Mutational Analysis of an Antibody Fv Modelled against an RlpA-like Protein

The target is an RlpA-like double-psi beta-barrel domain-containing protein from Bacillales.

Target sequence: MTAAVGEGSPYKCGQVLQIKNVSIPNPKEILVVVVDEVKGFPQNKLNLHEKAFEALGSKTSVGTIKIEITSVLH

Starting Fv, with VH and VL each numbered sequentially: VH: QVQLQQWGAGLLKPSETLSLTCAVYGVSLGLIHDYWIRQPPGKGLEWIGEIDQSGSTDYNPSLKSRVTISVDTSKNQFSLKLSSVTAADTAVYYCARREGDKLPDGGDLEEIWGQGTMVTVSS VL: DIQMTQSPSSLSASVGDRVTITCRASQSIGLSLNWYQQKPGKAPKLLIYAIDDLASGVPSRFSGSGSGTDFTLTISSLQPEDFATYYCQQIVGYLWTFGQGTKLEIK

All structures described here are computed models, and the binding outcomes drawn from them are predictions rather than measurements.

Consider first VL W96D, which is predicted to weaken binding greatly. In the parent, the best design at any given step, VL Trp96 of CDR-L3 rests against target Lys59, Ser61 and Val62. The mutant cannot be placed on the target with confidence, so its contacts are unknown. Aspartate might seem a good partner for the lysine, but losing a broad ring and putting a charge beside a valine probably costs more. The starting design remains the parent.

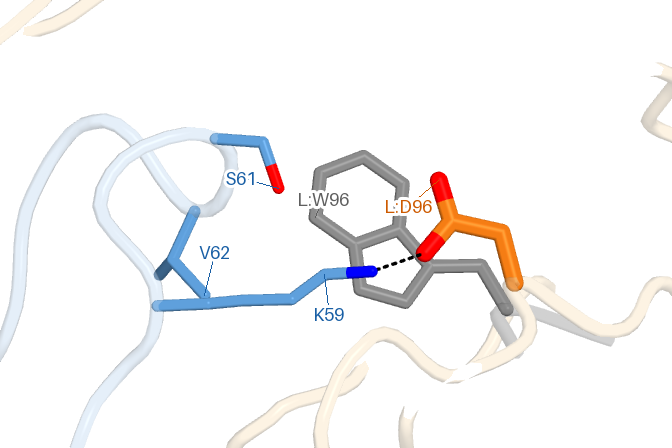
VL W96D beside target Lys59, Ser61 and Val62, with the old side chain gray, the new one orange and target residues blue, as in all close-ups. These views use one predicted model apiece and draw its polar contacts as dashes; the text counts only contacts that most of the models share.

With VL I29L, the binder is predicted to perform like its parent. Either isomer at this CDR-L1 position only grazes target Ser23 and Pro25. Some contacts elsewhere disappear, including the salt bridge from VL Asp52 to target Lys66, yet the outcome does not reflect their loss. The mutation is not kept.

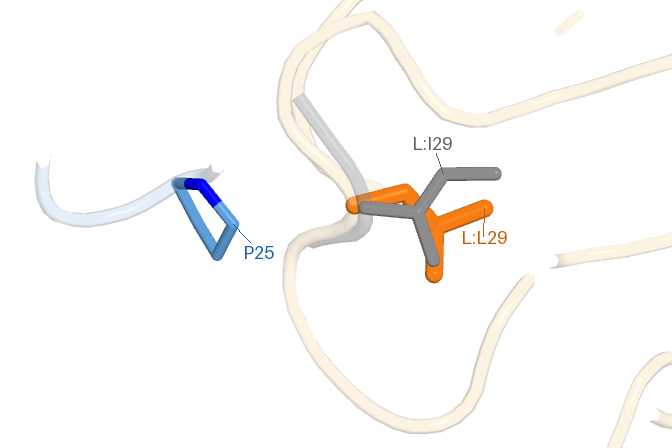
VL I29L near target Pro25.

What VL W96F produces is essentially unaltered predicted binding. Phenylalanine still lies against target Lys59 but no longer reaches Ser61 or Val62. Elsewhere, VL Val92 loses target Pro25, while VH Asp101 gains a main-chain hydrogen bond with target Gly63. Taken with the aspartate result, this suggests that a smaller aromatic ring suffices here. The parent is unchanged.

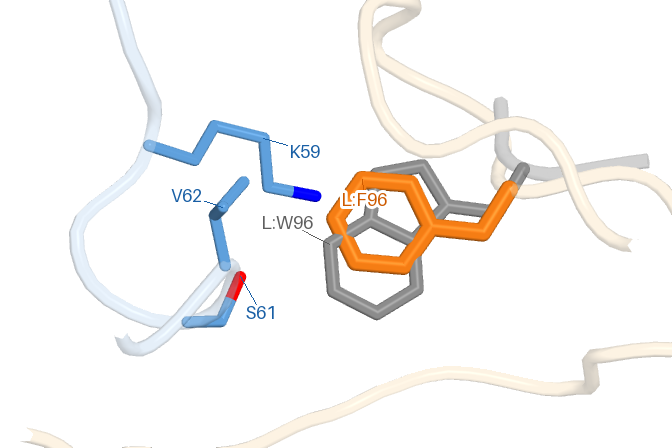
VL W96F with target Lys59, Ser61 and Val62.

Following VH G100D and VL S32V, the target is expected to be bound far less well. In the parent, VH Gly100 of CDR-H3 brushes target Gly63, and VL Ser32 of CDR-L1 hydrogen-bonds to the backbone of target Ser23. No reliable complex emerges for the mutant. Valine has no hydroxyl, and aspartate may crowd a site suited to glycine, so either could be responsible. Both are discarded.

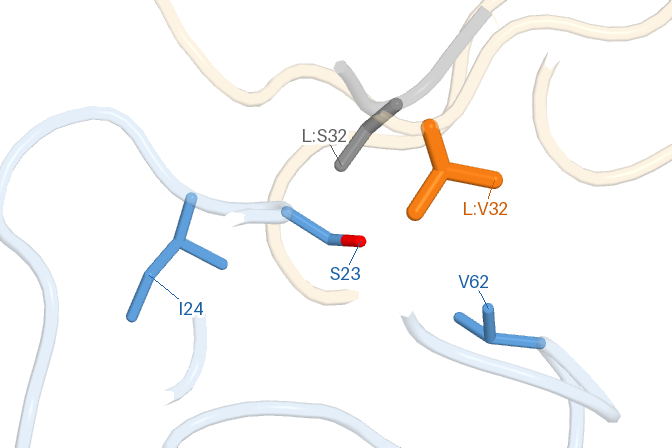
VL S32V with target Ser23, Ile24 and Val62.

The next step, VH P104A with VH D105N, improves predicted binding. Previously, VH Pro104 only skims target Gly40 and VH Asp105 has no lasting partner. Now VH Ala104 makes a main-chain hydrogen bond with target Leu46 and leans on Ile67. VH Asn105 sits against target Asn44 and Ile67, hydrogen-bonds to their backbones, and pairs its own main chain with that of Ile65. Nearby, VH Lys102 gains a main-chain bond with target Leu48 and VH Asp101 a backbone bond to target Asn47, while VH Leu31 meets target Thr60.

Replacing proline frees a backbone NH, and asparagine can donate hydrogen bonds where aspartate cannot. Together these changes plausibly let CDR-H3 settle along the target backbone, although their shares cannot be separated. The double mutant becomes the parent.

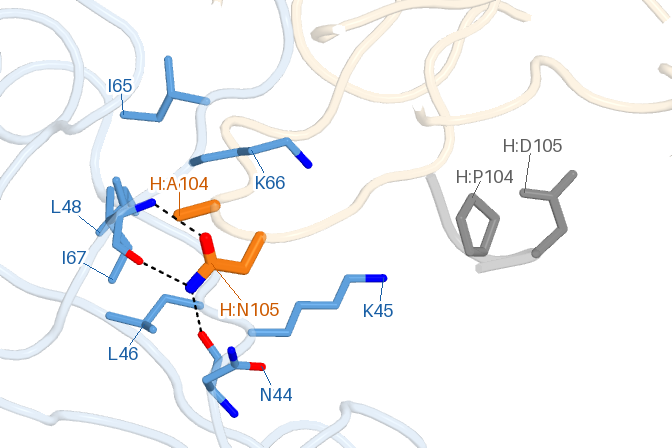
VH P104A and D105N among target Asn44, Leu46, Ile65 and Ile67, with the old binder laid onto the new pose.

When VH Y35D and VL G30N are assessed together, the binder falls far short of the parent in prediction. VH Tyr35 of CDR-H1 hydrogen-bonds to the backbone of target Ser61 in the starting design, and VL Gly30 of CDR-L1 lies lightly against target Ser23, Ile24 and Pro25. The mutant's placement is too uncertain to interpret. Aspartate lacks the reach of tyrosine, and asparagine may not fit so near the target loop. Neither is retained.

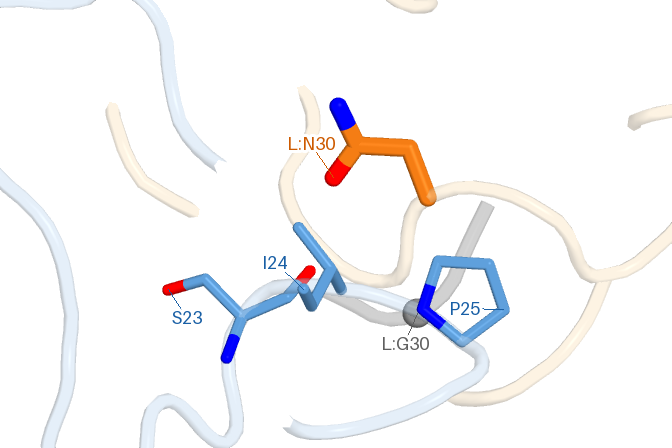
VL G30N near target Ser23, Ile24 and Pro25, with the variant laid onto the earlier design's pose.

What VH L31S and VL W96F produce together is tighter predicted binding. VH Leu31 of CDR-H1 touches target Glu50 and Thr60, whereas serine makes no persistent contact. VL Phe96 keeps target Lys59 and Val62 but gives up Ser61. VH Lys102 now rests on target Thr60 and hydrogen-bonds to its backbone, although VH Leu109 leaves target Gly63. The smaller serine may make room for CDR-H3. Since VL W96F alone was neutral only in an earlier parent, however, the credit cannot be firmly assigned. Both mutations are carried forward.

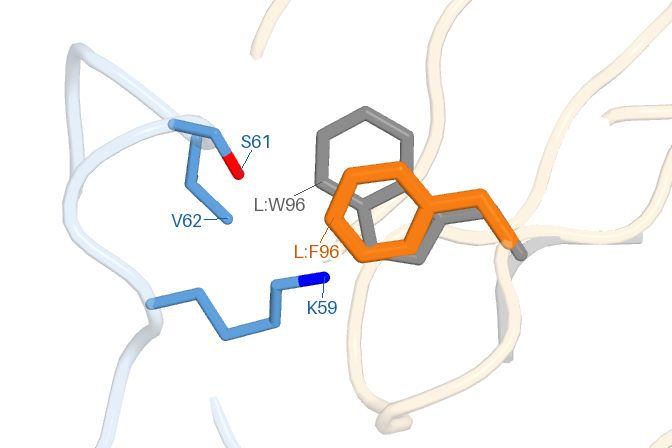
VL W96F with target Lys59, Ser61 and Val62.

After VH D58I and VL A50E, the target is expected to be bound less well than by the parent. VH Asp58 of CDR-H2 forms a salt bridge with target Lys59, which isoleucine hardly reaches. In CDR-L2, VL Ala50 is only marginally in contact with target Thr64 and Lys66, while glutamate lies against Thr64 and hydrogen-bonds to Ser23. The lost charge pair may outweigh these gains, or the glutamate may be unwelcome near the acidic VL Asp52 and Asp53. The pair is dropped.

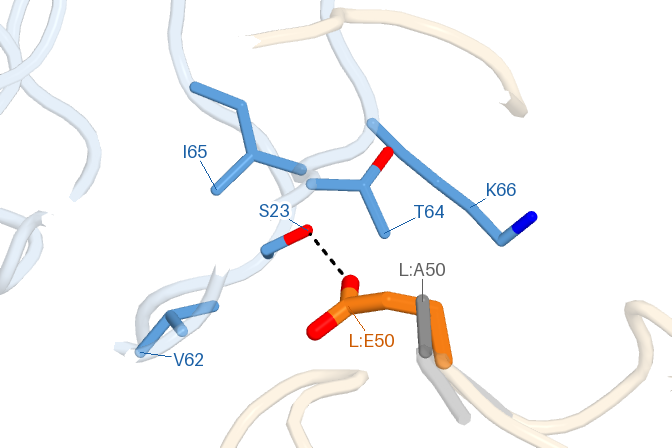
VL A50E with target Ser23, Thr64 and Lys66.

Consider VH L103F with VH N105K, which lowers predicted affinity. VH Leu103 nestles against target Phe41 and Asn47 and makes main-chain bonds with Gly63 and Ile65; phenylalanine keeps only Asn47. Lysine gives up the bonds of VH Asn105 to target Asn44, Ile65 and Ile67 and merely brushes Thr64. The main-chain bonds from VH Lys102 and Ala104 to target Leu48 and Leu46 vanish too, suggesting that one or both larger side chains dislodge the loop. The parent stands.

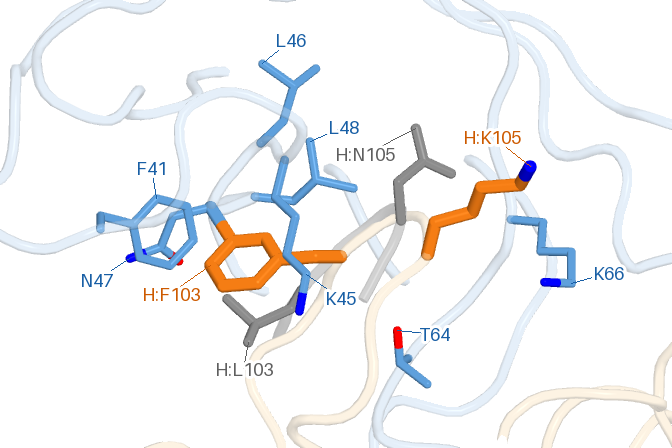
VH L103F and N105K among target Phe41, Leu46, Asn47, Leu48 and Thr64.

Carrying VL I29A and VL L31Y, the binder is predicted to underperform the parent by a wide margin. VL Ile29 has little contact with the target, but VL Leu31 fits against target Val22, Ser23 and Lys66 and shares a main-chain bond with Ser23. The modelling yields no dependable arrangement for the mutant. Tyrosine may be too large for this site, or alanine too small to support CDR-L1 from within. Both are set aside.

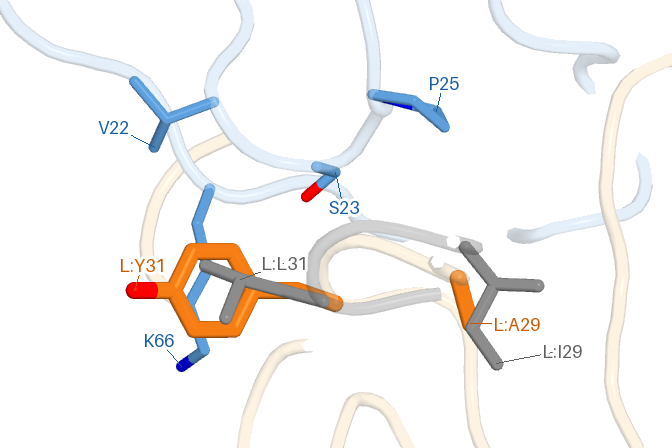
VL L31Y and I29A with target Val22, Ser23, Pro25 and Lys66.

What VH K102Y produces is much tighter predicted binding. The lysine lies against target Phe53 and Thr60 and bonds to the backbones of Leu48 and Thr60. Tyrosine keeps the main-chain bond with Leu48 and gives up the bond to Thr60, but spreads across target Leu48, Glu50, Phe53 and Thr60 and hydrogen-bonds to Glu50. Elsewhere, VH Leu109 and VL Ala50 settle against target Gly63 and Thr64, respectively, while VH Asp101 loses a hydrogen bond to target Asn47. A rigid ring probably fills this partly hydrophobic site better than a flexible, charged chain, with the hydroxyl serving its acidic edge. This single mutant becomes the parent.

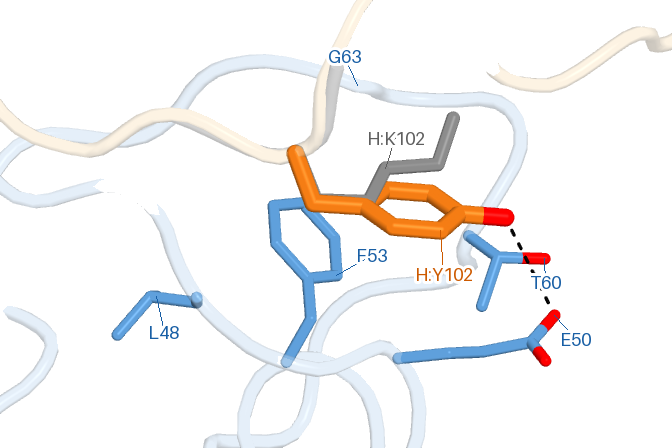
VH K102Y with target Leu48, Glu50, Phe53 and Thr60.

Following VH R98M and VH Y102F, the target is predicted to be bound far more weakly. VH Arg98, at the base of CDR-H3, hydrogen-bonds to the backbone of target Ser61, which methionine only grazes. Phenylalanine preserves the ring contacts of VH Tyr102 but cannot hydrogen-bond to target Glu50. VH Leu103 also trades its main-chain bond with target Gly63 for a bond to Thr64. Each mutation removes a polar anchor, so the cause remains ambiguous, and neither is kept.

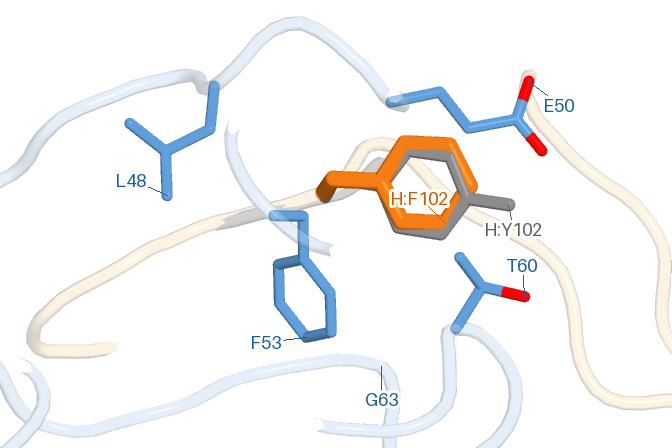
VH Y102F with target Leu48, Glu50, Phe53 and Thr60.

The combination of VH D101E and VH G107Q sharply worsens predicted binding. VH Asp101 lightly touches target Asn47 and Gly63, and the longer glutamate presses against Asn47. VH Gly107 skims target Lys45 and Thr64, whereas glutamine finds no stable partner. Some neighbouring contacts are gained, but VH Asn105, VH Leu109 and VL Ala50 lose their close fit to target Ile67, Gly63 and Thr64, respectively. A change in the shape of CDR-H3 is a plausible cause. The parent is retained.

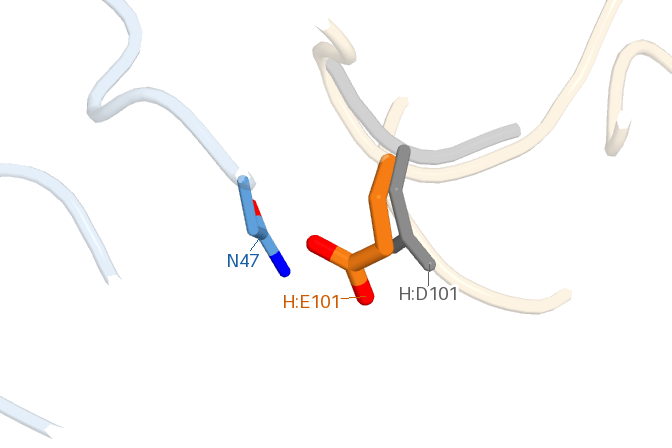
VH D101E beside target Asn47.

Assessed alone, VH D101T leaves the binder behind the parent in predicted affinity. Threonine, slightly touching target Asn47 and Leu48, is as peripheral as the aspartate. VH Leu103 gains contact with target Lys45 and VL Ala50 loses target Thr64, but these small shifts do not explain the decline. Aspartate may help to shape the loop, and it stays.

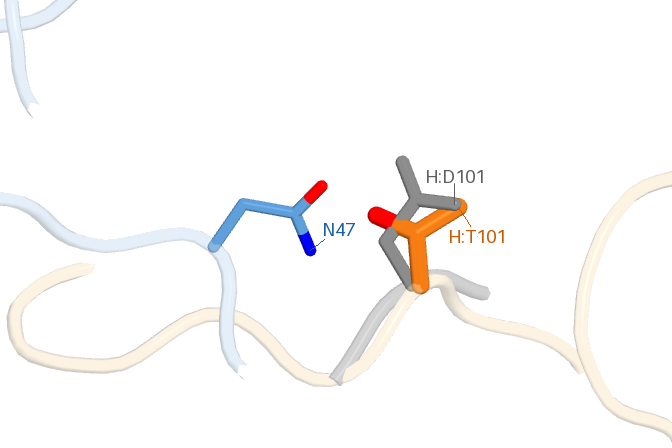
VH D101T beside target Asn47.

What VH Y102F and VL D52F produce is much weaker predicted binding. VH Phe102 again holds the ring contacts without the hydrogen bond to target Glu50. In CDR-L2, phenylalanine abolishes the salt bridge from VL Asp52 to target Lys66 and finds nothing in its place. New hydrogen bonds from VH His33 and Asp101 to target Ser61 and Asn47 do not appear to compensate. Because VH Y102F is never tested alone, the value of the hydroxyl remains an inference. Both mutations are rejected.

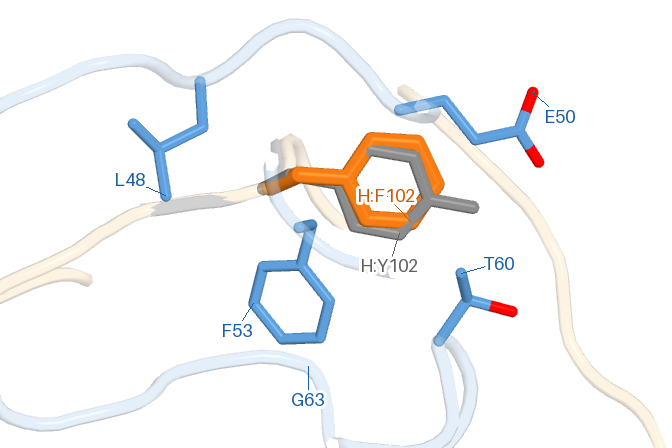
VH Y102F against target Leu48, Glu50, Phe53 and Thr60.

Following VH R98Y and VL D53G, the target is expected to be bound far less tightly than by the parent. The tyrosine rests against target Gly63 instead of bonding to the backbone of Ser61 as arginine does. Glycine removes the salt bridge from VL Asp53 to target Lys66, and VH His33 loses its hydrogen bond to target Thr60. The added ring seems a poor exchange for these polar contacts, though neither mutation is isolated. Neither is adopted.

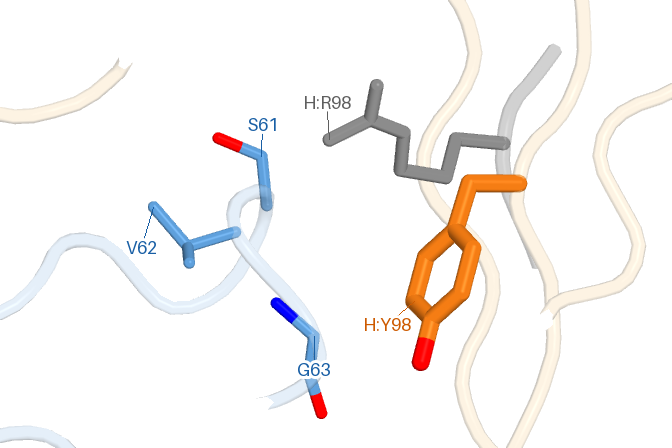
VH R98Y with target Ser61, Val62 and Gly63.

The best design overall therefore carries VH L31S, K102Y, P104A and D105N together with VL W96F. Its interface is modelled with confidence, and it is predicted to bind far better than the starting Fv.

Final sequence: VH: QVQLQQWGAGLLKPSETLSLTCAVYGVSLGSIHDYWIRQPPGKGLEWIGEIDQSGSTDYNPSLKSRVTISVDTSKNQFSLKLSSVTAADTAVYYCARREGDYLANGGDLEEIWGQGTMVTVSS VL: DIQMTQSPSSLSASVGDRVTITCRASQSIGLSLNWYQQKPGKAPKLLIYAIDDLASGVPSRFSGSGSGTDFTLTISSLQPEDFATYYCQQIVGYLFTFGQGTKLEIK

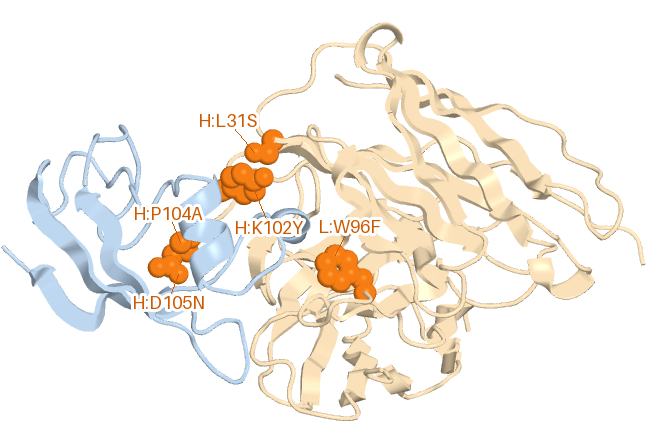
The whole final complex, with the target pale blue, the binder pale orange and the side chains that differ from the start as orange spheres.

Against this target, the predictions favor a CDR-H3 that pairs with the exposed backbone of target Leu46, Leu48, Gly63 and Ile65. The clearest single preference is for tyrosine at VH 102, covering target Leu48, Phe53 and Thr60 and hydrogen-bonding to Glu50. The best loop continues with leucine, alanine and asparagine at VH 103 to 105, retains aspartate at VH 101 and glycine at VH 100 and 107, and is accompanied by a small residue at VH 31.

Around this loop, the favored designs meet target Lys59 with VH Glu50 and Asp58, and target Lys66 with VL Asp52 and Asp53. VH His33 and Arg98 supply hydrogen bonds to target Thr60 and Ser61, respectively. VL Leu31, Ser32 and Val92 hold the target loop from Val22 to Pro25, and VL 96 accepts either aromatic residue tried. The models argue against aspartate at VL 96 and threonine at VH 101. On the less direct evidence of paired mutations, they also discourage adding bulk at VH 103 and 105 or in CDR-L1, and exchanging salt bridges or hydrogen bonds for nonpolar contact.